Q: The target is the biotin/lipoyl-binding protein from an Anaerolineae bacterium.

Target sequence: MTMVTVTVDGQQFQVDVTSSLTHNDDLTVICKGQLRHVSVSSIESVEQIEWVVIDGRPYEVVVDPNLRWIKVFDGLHQIEVQDRSISLARPVSGDGRVKAPIPGLVVRLCVELGDEVAVGEPLLVLEAMKMENEILAPRSGKVTELNVSEGTSVKLGDLLVEIS

Starting minibinder: MEKEYQIIVEYEGKDKLSIAEIKYILKNALASVDDDGDYIFVSIDYIVKDENGEEKPRGVYIWLKSLEDIDKMGEPKPLKNLKYIHTELN

Co-folded model of the target and the binder:
Amino acid sequence: MTMVTVTVDGQQFQVDVTSSLTHNDDLTVICKGQLRHVSVSSIESVEQIEWVVIDGRPYEVVVDPNLRWIKVFDGLHQIEVQDRSISLARPVSGDGRVKAPIPGLVVRLCVELGDEVAVGEPLLVLEAMKMENEILAPRSGKVTELNVSEGTSVKLGDLLVEIS
Amino acid sequence: MEKEYQIIVEYEGKDKLSIAEIKYILKNALASVDDDGDYIFVSIDYIVKDENGEEKPRGVYIWLKSLEDIDKMGEPKPLKNLKYIHTELN
Repeated sequence: MTMVTVTVDGQQFQVDVTSSLTHNDDLTVICKGQLRHVSVSSIESVEQIEWVVIDGRPYEVVVDPNLRWIKVFDGLHQIEVQDRSISLARPVSGDGRVKAPIPGLVVRLCVELGDEVAVGEPLLVLEAMKMENEILAPRSGKVTELNVSEGTSVKLGDLLVEIS
Repeated sequence: MEKEYQIIVEYEGKDKLSIAEIKYILKNALASVDDDGDYIFVSIDYIVKDENGEEKPRGVYIWLKSLEDIDKMGEPKPLKNLKYIHTELN
């Protein structure tokens, strides 16, 4: 799993990417709290990517080998890619931002993006060693960000879920 | 800031703790904690014993903005003879 910030023409997007366990060219991408299934035409090099399939719909692309621009149907777009894991690890816990209390593997998601949850409702289960750990909702609200999927390995402090 | 508590619960059930039972544990273990505006991070550790007698460790994690948020967890379900160790880690 990879969490990055991508800037496209000056607009920032928080993007989480998880590779398929069986097919490296199949990706699960979370952007603006929405989960997308993405397939790429090449996994060997960026400049060899000629198309991507997002939720079953193909798009032709040309990607700058230095990741400074991308060309799609409506033109050329400036891009910048940054690792956002440090900026997501604020020193003080925010209201409704649920961070990993331990490193581990997400073995079960109990909620989906857009779900209404109550205080104490299970959000997900992390496995560390042989121990399953339920992560409970710290407040009532709507799941507005879901930054992990089943099979994601997380580090201490990784943002998992946001409830607003 | 954030206060951290660990609660280790003596538990004799075969099923994981329910939300109602977790509420009961929180209300008892945190009854003497002052609500001074800090977030409260709580871990609850216990062991279930399945039908084959196999012990399986379980954990629960919750952040609370205030102790009043515990009251929002629905109706508590009492655990008879609740025994636990309450440790403040920070």

A: Every structure and binding outcome here is a computational prediction, and none comes from an assay.

Q: Binder P57 and I62, both in strand 3, rest against target M131 and L136, respectively. Would P57F+I62M be predicted to mature affinity?

A: No, predicted affinity erodes sharply, and the starting design remains the incumbent. The candidate cannot be placed reliably on the target. Either replacement may fit poorly along the strand, but their effects cannot be separated.

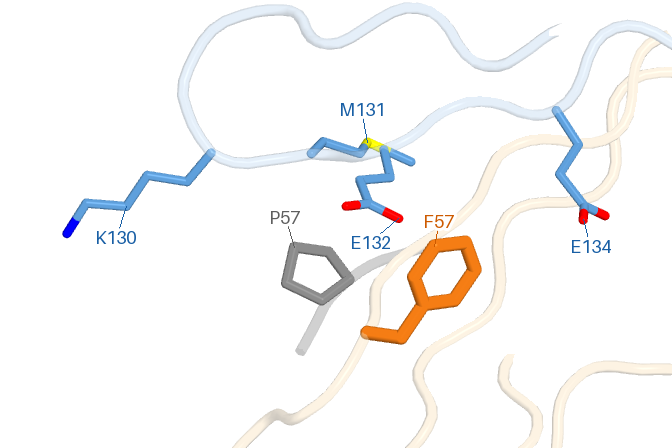
P57F is overlaid on the earlier pose, with the old side chain gray, the new one orange, and target K130, M131, E132 and E134 blue. Dashes in these pictures mark polar contacts in a single prediction; a bond that most other predictions lack is treated as absent in the text.

Q: Next to P57 and its contact with target M131, binder R58 grazes target M131 and E132. Should P57E+R58L be considered a downgrade from the incumbent?

A: Yes, a predicted downgrade. The binder shifts, with E57 still against M131 and hydrogen-bonding to target T22, while L58 stays peripheral. Losing proline's rigidity, or making the strand more negative near E132, may outweigh the new bond.

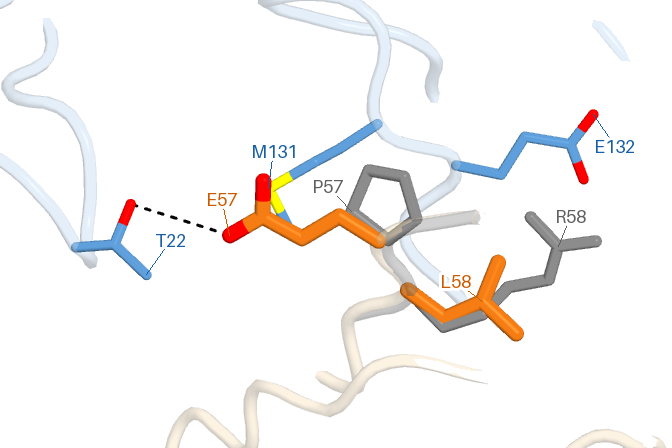
P57E+R58L is shown in the new pose with target T22, M131 and E132.

Q: Binder K16 forms a salt bridge with target E134, close to the target's positive R108. Binder Y61 lies against target P101, I102, N133 and I135, its backbone hydrogen-bonded to those of E134 and L136. How would K16I+Y61L change engagement?

A: It greatly weakens predicted engagement, leaving no dependable pose. Leucine may cover tyrosine's broad patch poorly, though the salt bridge is removed at the same time.

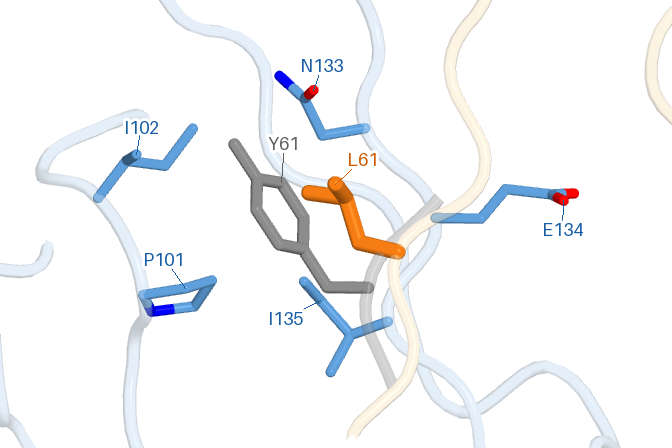
Y61L is overlaid on the earlier pose among target P101, I102, N133, E134 and I135.

Q: Binder P57 touches target M131, and K72, in the binder's second helix, touches target V119. Does P57G+K72M make the modelled binder stickier?

A: No, it is predicted to be far less sticky, with no trustworthy placement. Glycine could loosen a strand that proline restrains, although K72M may contribute too.

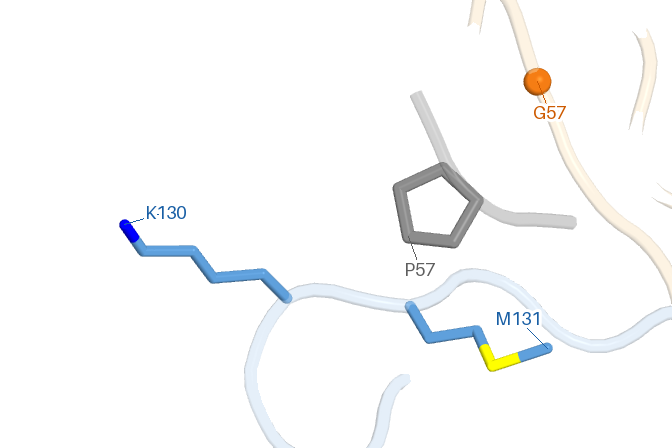
P57G is overlaid on the earlier pose beside target K130 and M131.

Q: Binder E2, in strand 1, only brushes target S93, as D45 in strand 2 does target M131. If we introduce E2I+D45K, should we expect improvement?

A: Yes, improvement is expected, and this becomes the incumbent. I2 settles against target V92, while K45 remains marginal. Binder W63 leaves target P101 and gains R90, P91 and V92. Better nonpolar contact with that target loop may help, as may the reduced negative charge, but neither change is isolated.

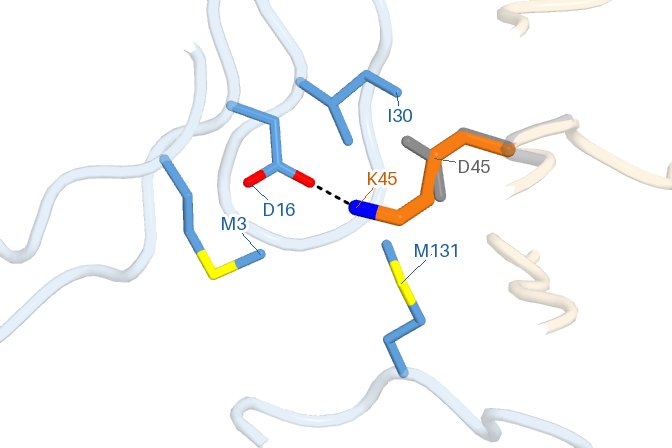
D45K is shown in the new pose with target M3, D16, I30 and M131.

Q: In binder strand 3, V60 touches target L136, while W63 lies along target R90 through S93, hydrogen-bonding to S93 and the P91 backbone. Would V60R+W63Y count as affinity-maturing in the predictions?

A: No, computed affinity falls steeply. In a shifted pose, R60 keeps L136 and forms a salt bridge with target E134, and binder I62 gains target A137. Y63 keeps the P91 bond but loses V92 and the S93 bond. A poorer grip on the loop, or a charge beside L136, may cancel the gains.

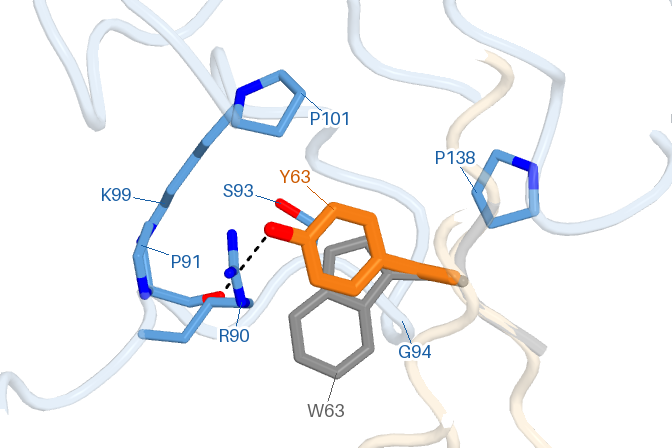
W63Y is shown in the new pose near target R90, P91, S93, G94 and P101.

Q: Binder loop residue M73 meets target V119 and G120, while binder L89 has no consistent contact. Is M73L+L89I a downgrade?

A: Yes, it is predicted to be one. The pose moves, L73 keeps only V119, I89 skims target S87, and binder I22 loses target L136. Branched leucine may lack methionine's flexible reach.

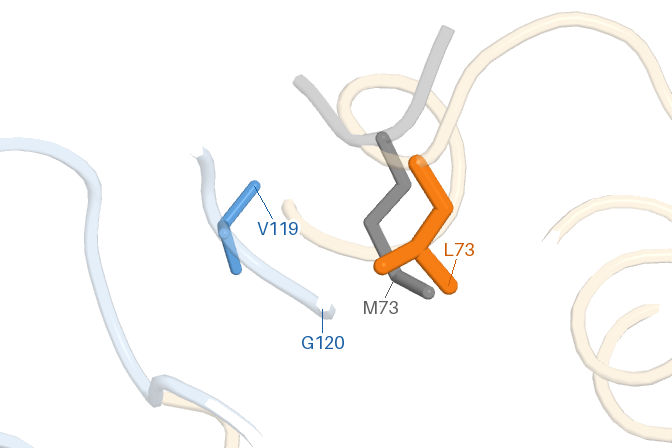
M73L is shown beside target V119 and G120.

Q: Binder F41, in strand 2, sits against target R90 and P101, and D69 in helix 2 grazes target V119 and P138. How would F41Y+D69N alter engagement?

A: Modelled engagement weakens. N69 bonds to the P138 backbone, but the binder shifts and Y41 loses R90. Binder I2 also loses target V92, and W63 its bond to target S93. The displacement from that loop plausibly costs more than the new bond supplies.

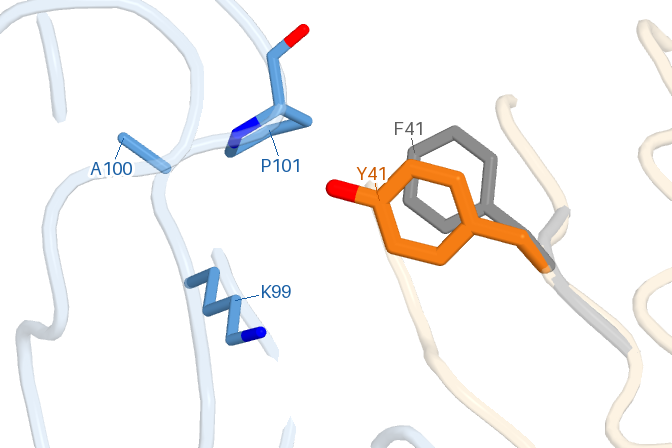
F41Y is shown in the new pose with target K99, A100 and P101.

Q: Binder I8, in strand 1, has no lasting contact, while loop residue K16 pairs with target E134 near R108. Does I8V+K16S make the modelled binder stickier?

A: No, it is predicted to be about equally sticky, so the incumbent stays. S16 loses the salt bridge, and V8 meets target L76 and Q78. Binder E4 forms a salt bridge with target R68, while binder L89 and I47 reach target R68 and K71, respectively. Gains and losses may balance.

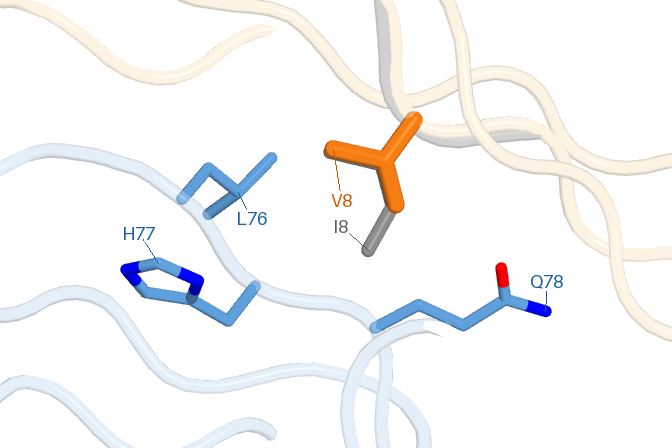
I8V is shown in the new pose with target L76, H77 and Q78.

Q: Starting again from the binder's unengaged I8 and salt-bridged K16, should we expect I8H+K16L to improve it?

A: No, expect no meaningful change, and the incumbent stands. The pose shifts, H8 finds no stable partner, and L16 scarcely reaches target E134. Together with the previous candidate, this suggests the salt bridge adds little, perhaps because target R108 repels the lysine.

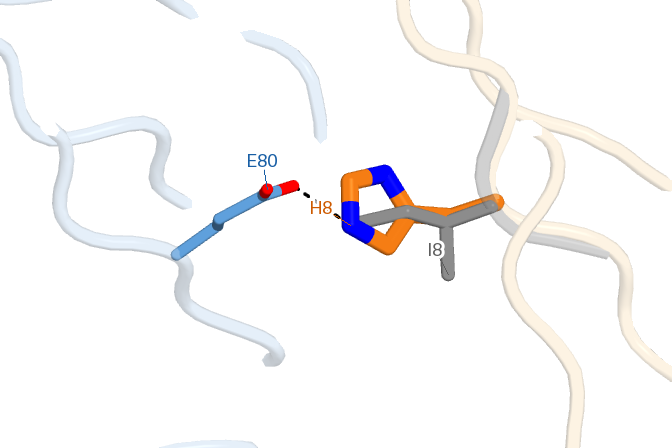
I8H is shown in the new pose with target E80.

Q: Binder F41 contacts target R90 and P101, and Y61 covers target P101, I102, N133 and I135. Would F41M+Y61G be expected to mature affinity?

A: No, predicted affinity erodes severely, and no reliable pose emerges. Two aromatic rings disappear from around P101, and glycine tends to destabilize strands, so both surface fit and backbone pairing may suffer.

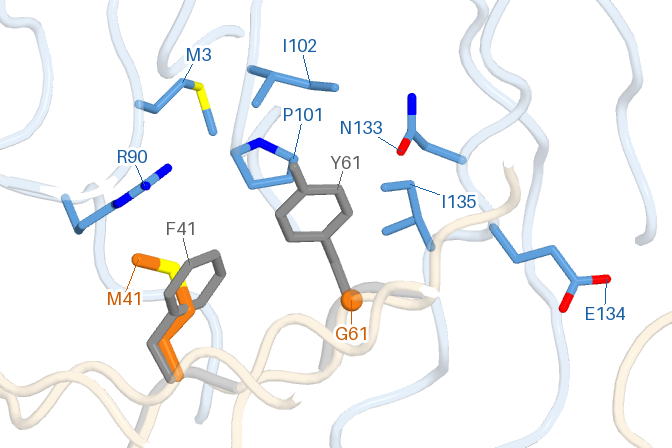
F41M+Y61G is overlaid on the earlier pose near target R90, P101, I102, N133 and I135.

Q: Binder Y39, in strand 2, leans on target V92 and G94, while Y61 occupies the patch around target P101 and I135. Should Y39N+Y61R be considered a downgrade?

A: Yes, a large predicted downgrade, with the placement too uncertain to read contacts. Asparagine offers less surface than tyrosine, and arginine's charge may suit that mostly nonpolar patch poorly.

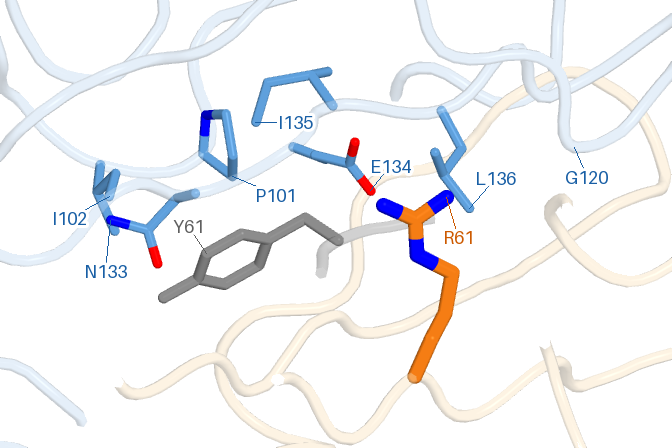
Y61R is overlaid on the earlier pose near target P101, I102, N133, I135 and L136.

Q: With binder Y39 against target V92 and G94, and M73 against target V119 and G120, how would Y39H+M73Q change engagement?

A: It weakens predicted engagement. H39 retains both partners, and Q73 touches target A118 and V119 and hydrogen-bonds to S140. However, the pose shifts, the G120 contact goes, and binder K72 loses V119. This site may prefer methionine's nonpolar tip, though the smaller ring at 39 could also matter.

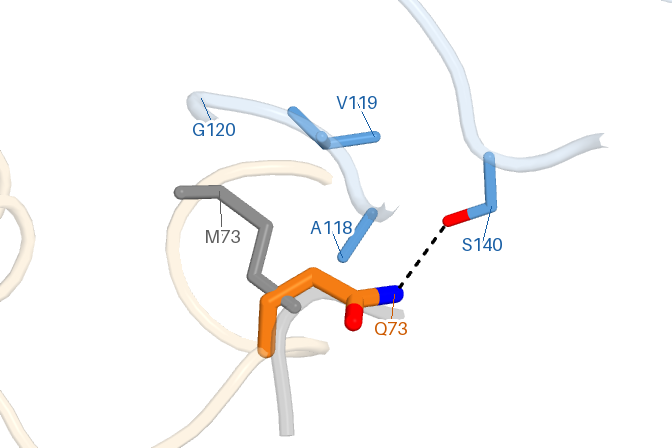
M73Q is shown with target A118, V119, G120 and S140.

Q: Binder Y61 covers the target's P101 patch, including I102, and W63 follows target R90 through S93. Does Y61Q+W63R make the modelled binder stickier?

A: No, it is predicted to be less sticky. Q61 preserves the backbone pairing and hydrogen-bonds to target N133, but loses I102. In the shifted pose, R63 bonds instead to the backbone of target D95 and R97, binder K65 meets D95, and binder Y39 loses target G94. The polar bonds apparently fail to replace the aromatic contacts.

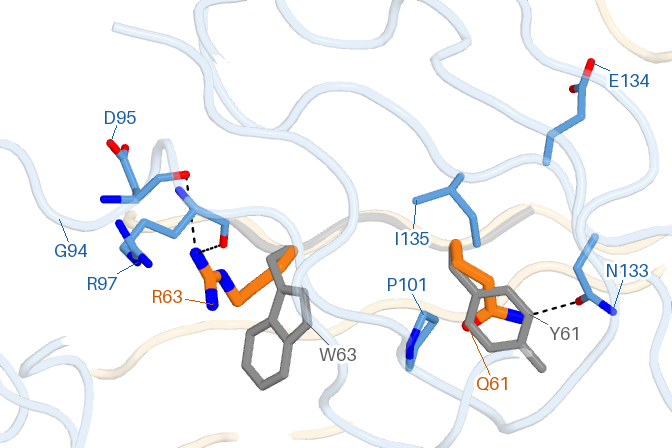
Y61Q+W63R is shown in the new pose near target D95, R97, P101, N133 and I135.

Q: Binder K45 just reaches target M131, and M73 rests on target V119 and G120. If we introduce K45Y+M73A, should the binder improve?

A: No, expect a steep decline, with no credible pose. Alanine is probably too short to stand in for methionine, while tyrosine adds bulk and removes a positive charge. Either could be responsible.

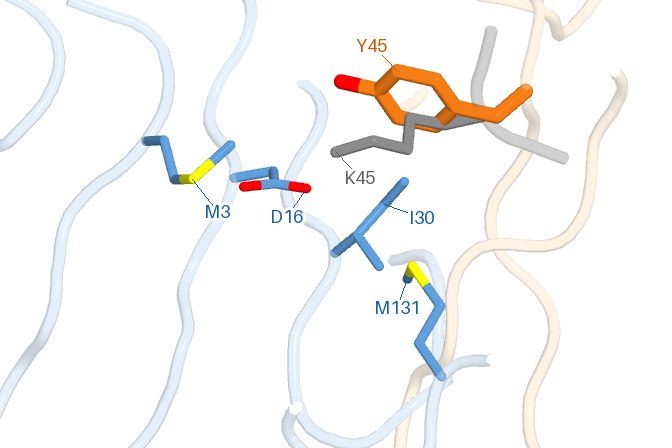
K45Y is overlaid on the earlier pose with target M3, D16, I30 and M131.

Q: Binder Y61 spans target P101, I102, N133 and I135, whereas D69 lightly brushes target V119 and P138. Would Y61D+D69G be predicted to mature affinity?

A: No, it erodes computed affinity. D61 keeps the backbone pairing, touches P101 and I135, and hydrogen-bonds to N133, but loses I102. G69 only grazes V119. A short, charged side chain probably covers the patch less well, and glycine may loosen helix 2.

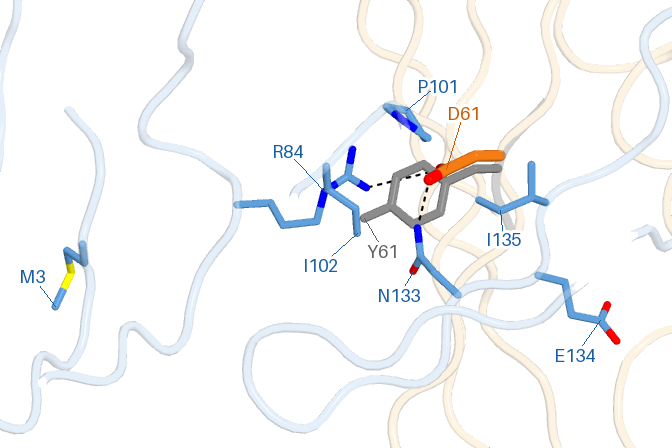
Y61D is shown near target P101, I102, N133, E134 and I135.

Q: Binder V60 touches target L136, and W63 lies along target R90 through S93, bonding to P91 and S93. Should V60I+W63Q be considered a downgrade?

A: No, it is a large predicted upgrade and becomes the incumbent. The pose shifts, with I60 still on L136. Q63 fits against target V92, S93 and G94 and hydrogen-bonds to the backbone of P91, S93 and G94, while binder I2 gains R90. Glutamine's amide can both donate and accept hydrogen bonds, which likely suits the loop's exposed backbone, and isoleucine may cover L136 more fully. The credit belongs to the pair.

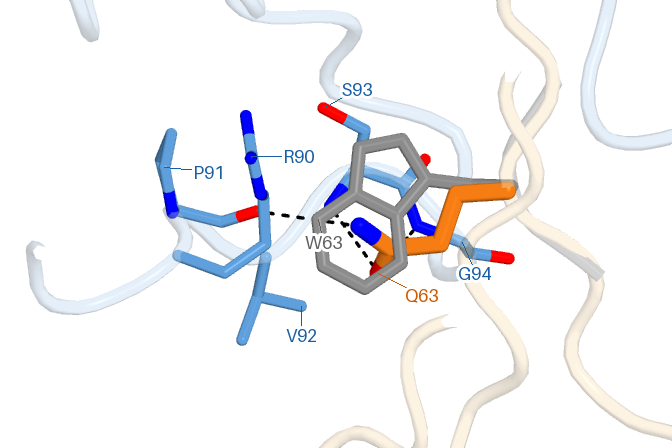
W63Q is shown in the new pose with target R90, P91, V92, S93 and G94.

Q: Binder I19, in helix 1, rests on target P122, and Q63 bonds to the backbone of target P91, S93 and G94. How would I19K+Q63W change engagement?

A: Predicted engagement weakens, so the incumbent stays. The binder shifts, and K19 trades P122 for contact with target G120 and a bond to the V119 backbone. W63 recovers its earlier contacts, without G94. This fits a preference for glutamine, but losing the nonpolar contact at 19 could also explain it.

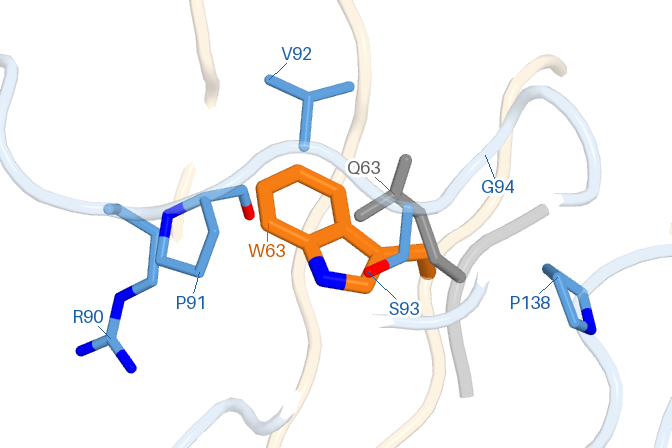
Q63W is shown with target R90 through G94 and P138.

Q: Which design is best overall?

A: The one carrying E2I+D45K+V60I+W63Q, which is predicted to be far better than the start and has a confidently modelled interface.

Final sequence: MIKEYQIIVEYEGKDKLSIAEIKYILKNALASVDDDGDYIFVSIKYIVKDENGEEKPRGIYIQLKSLEDIDKMGEPKPLKNLKYIHTELN

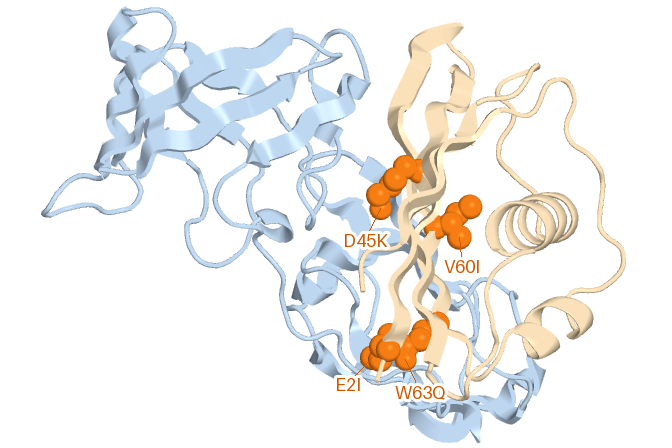
The whole final complex shows the target in pale blue and the binder in pale orange, with side chains that differ from the start as orange spheres.

Q: What does this target want from a binder?

A: The predictions favor a strand that pairs with the target's own, binder G59 and Y61 bonding to the backbone of target E132, E134 and L136. Around it they favor nonpolar contact: binder P57 on target M131, binder I22, I60 and I62 on target L136, and tyrosine at binder position 61 across target P101, I102 and I135. To the side, binder I19 meets target P122, and the long side chains of binder K72 and M73 reach target V119.

At the target's R90 to G94 loop, the favored arrangement is a backbone-binding amide, binder Q63, supported by nonpolar I2 and aromatic Y39 and F41. Binder E4 and R58 add salt bridges to target R90 and E132, respectively, whereas the one from binder K16 appears dispensable.

The predictions argue against replacing binder P57, Y61, M73, Y39 or F41 with the residues tried, placing positive charge at 19 or 60, or giving up broad contact for an isolated polar bond. Because every candidate pairs two changes, these preferences for individual positions remain inferences.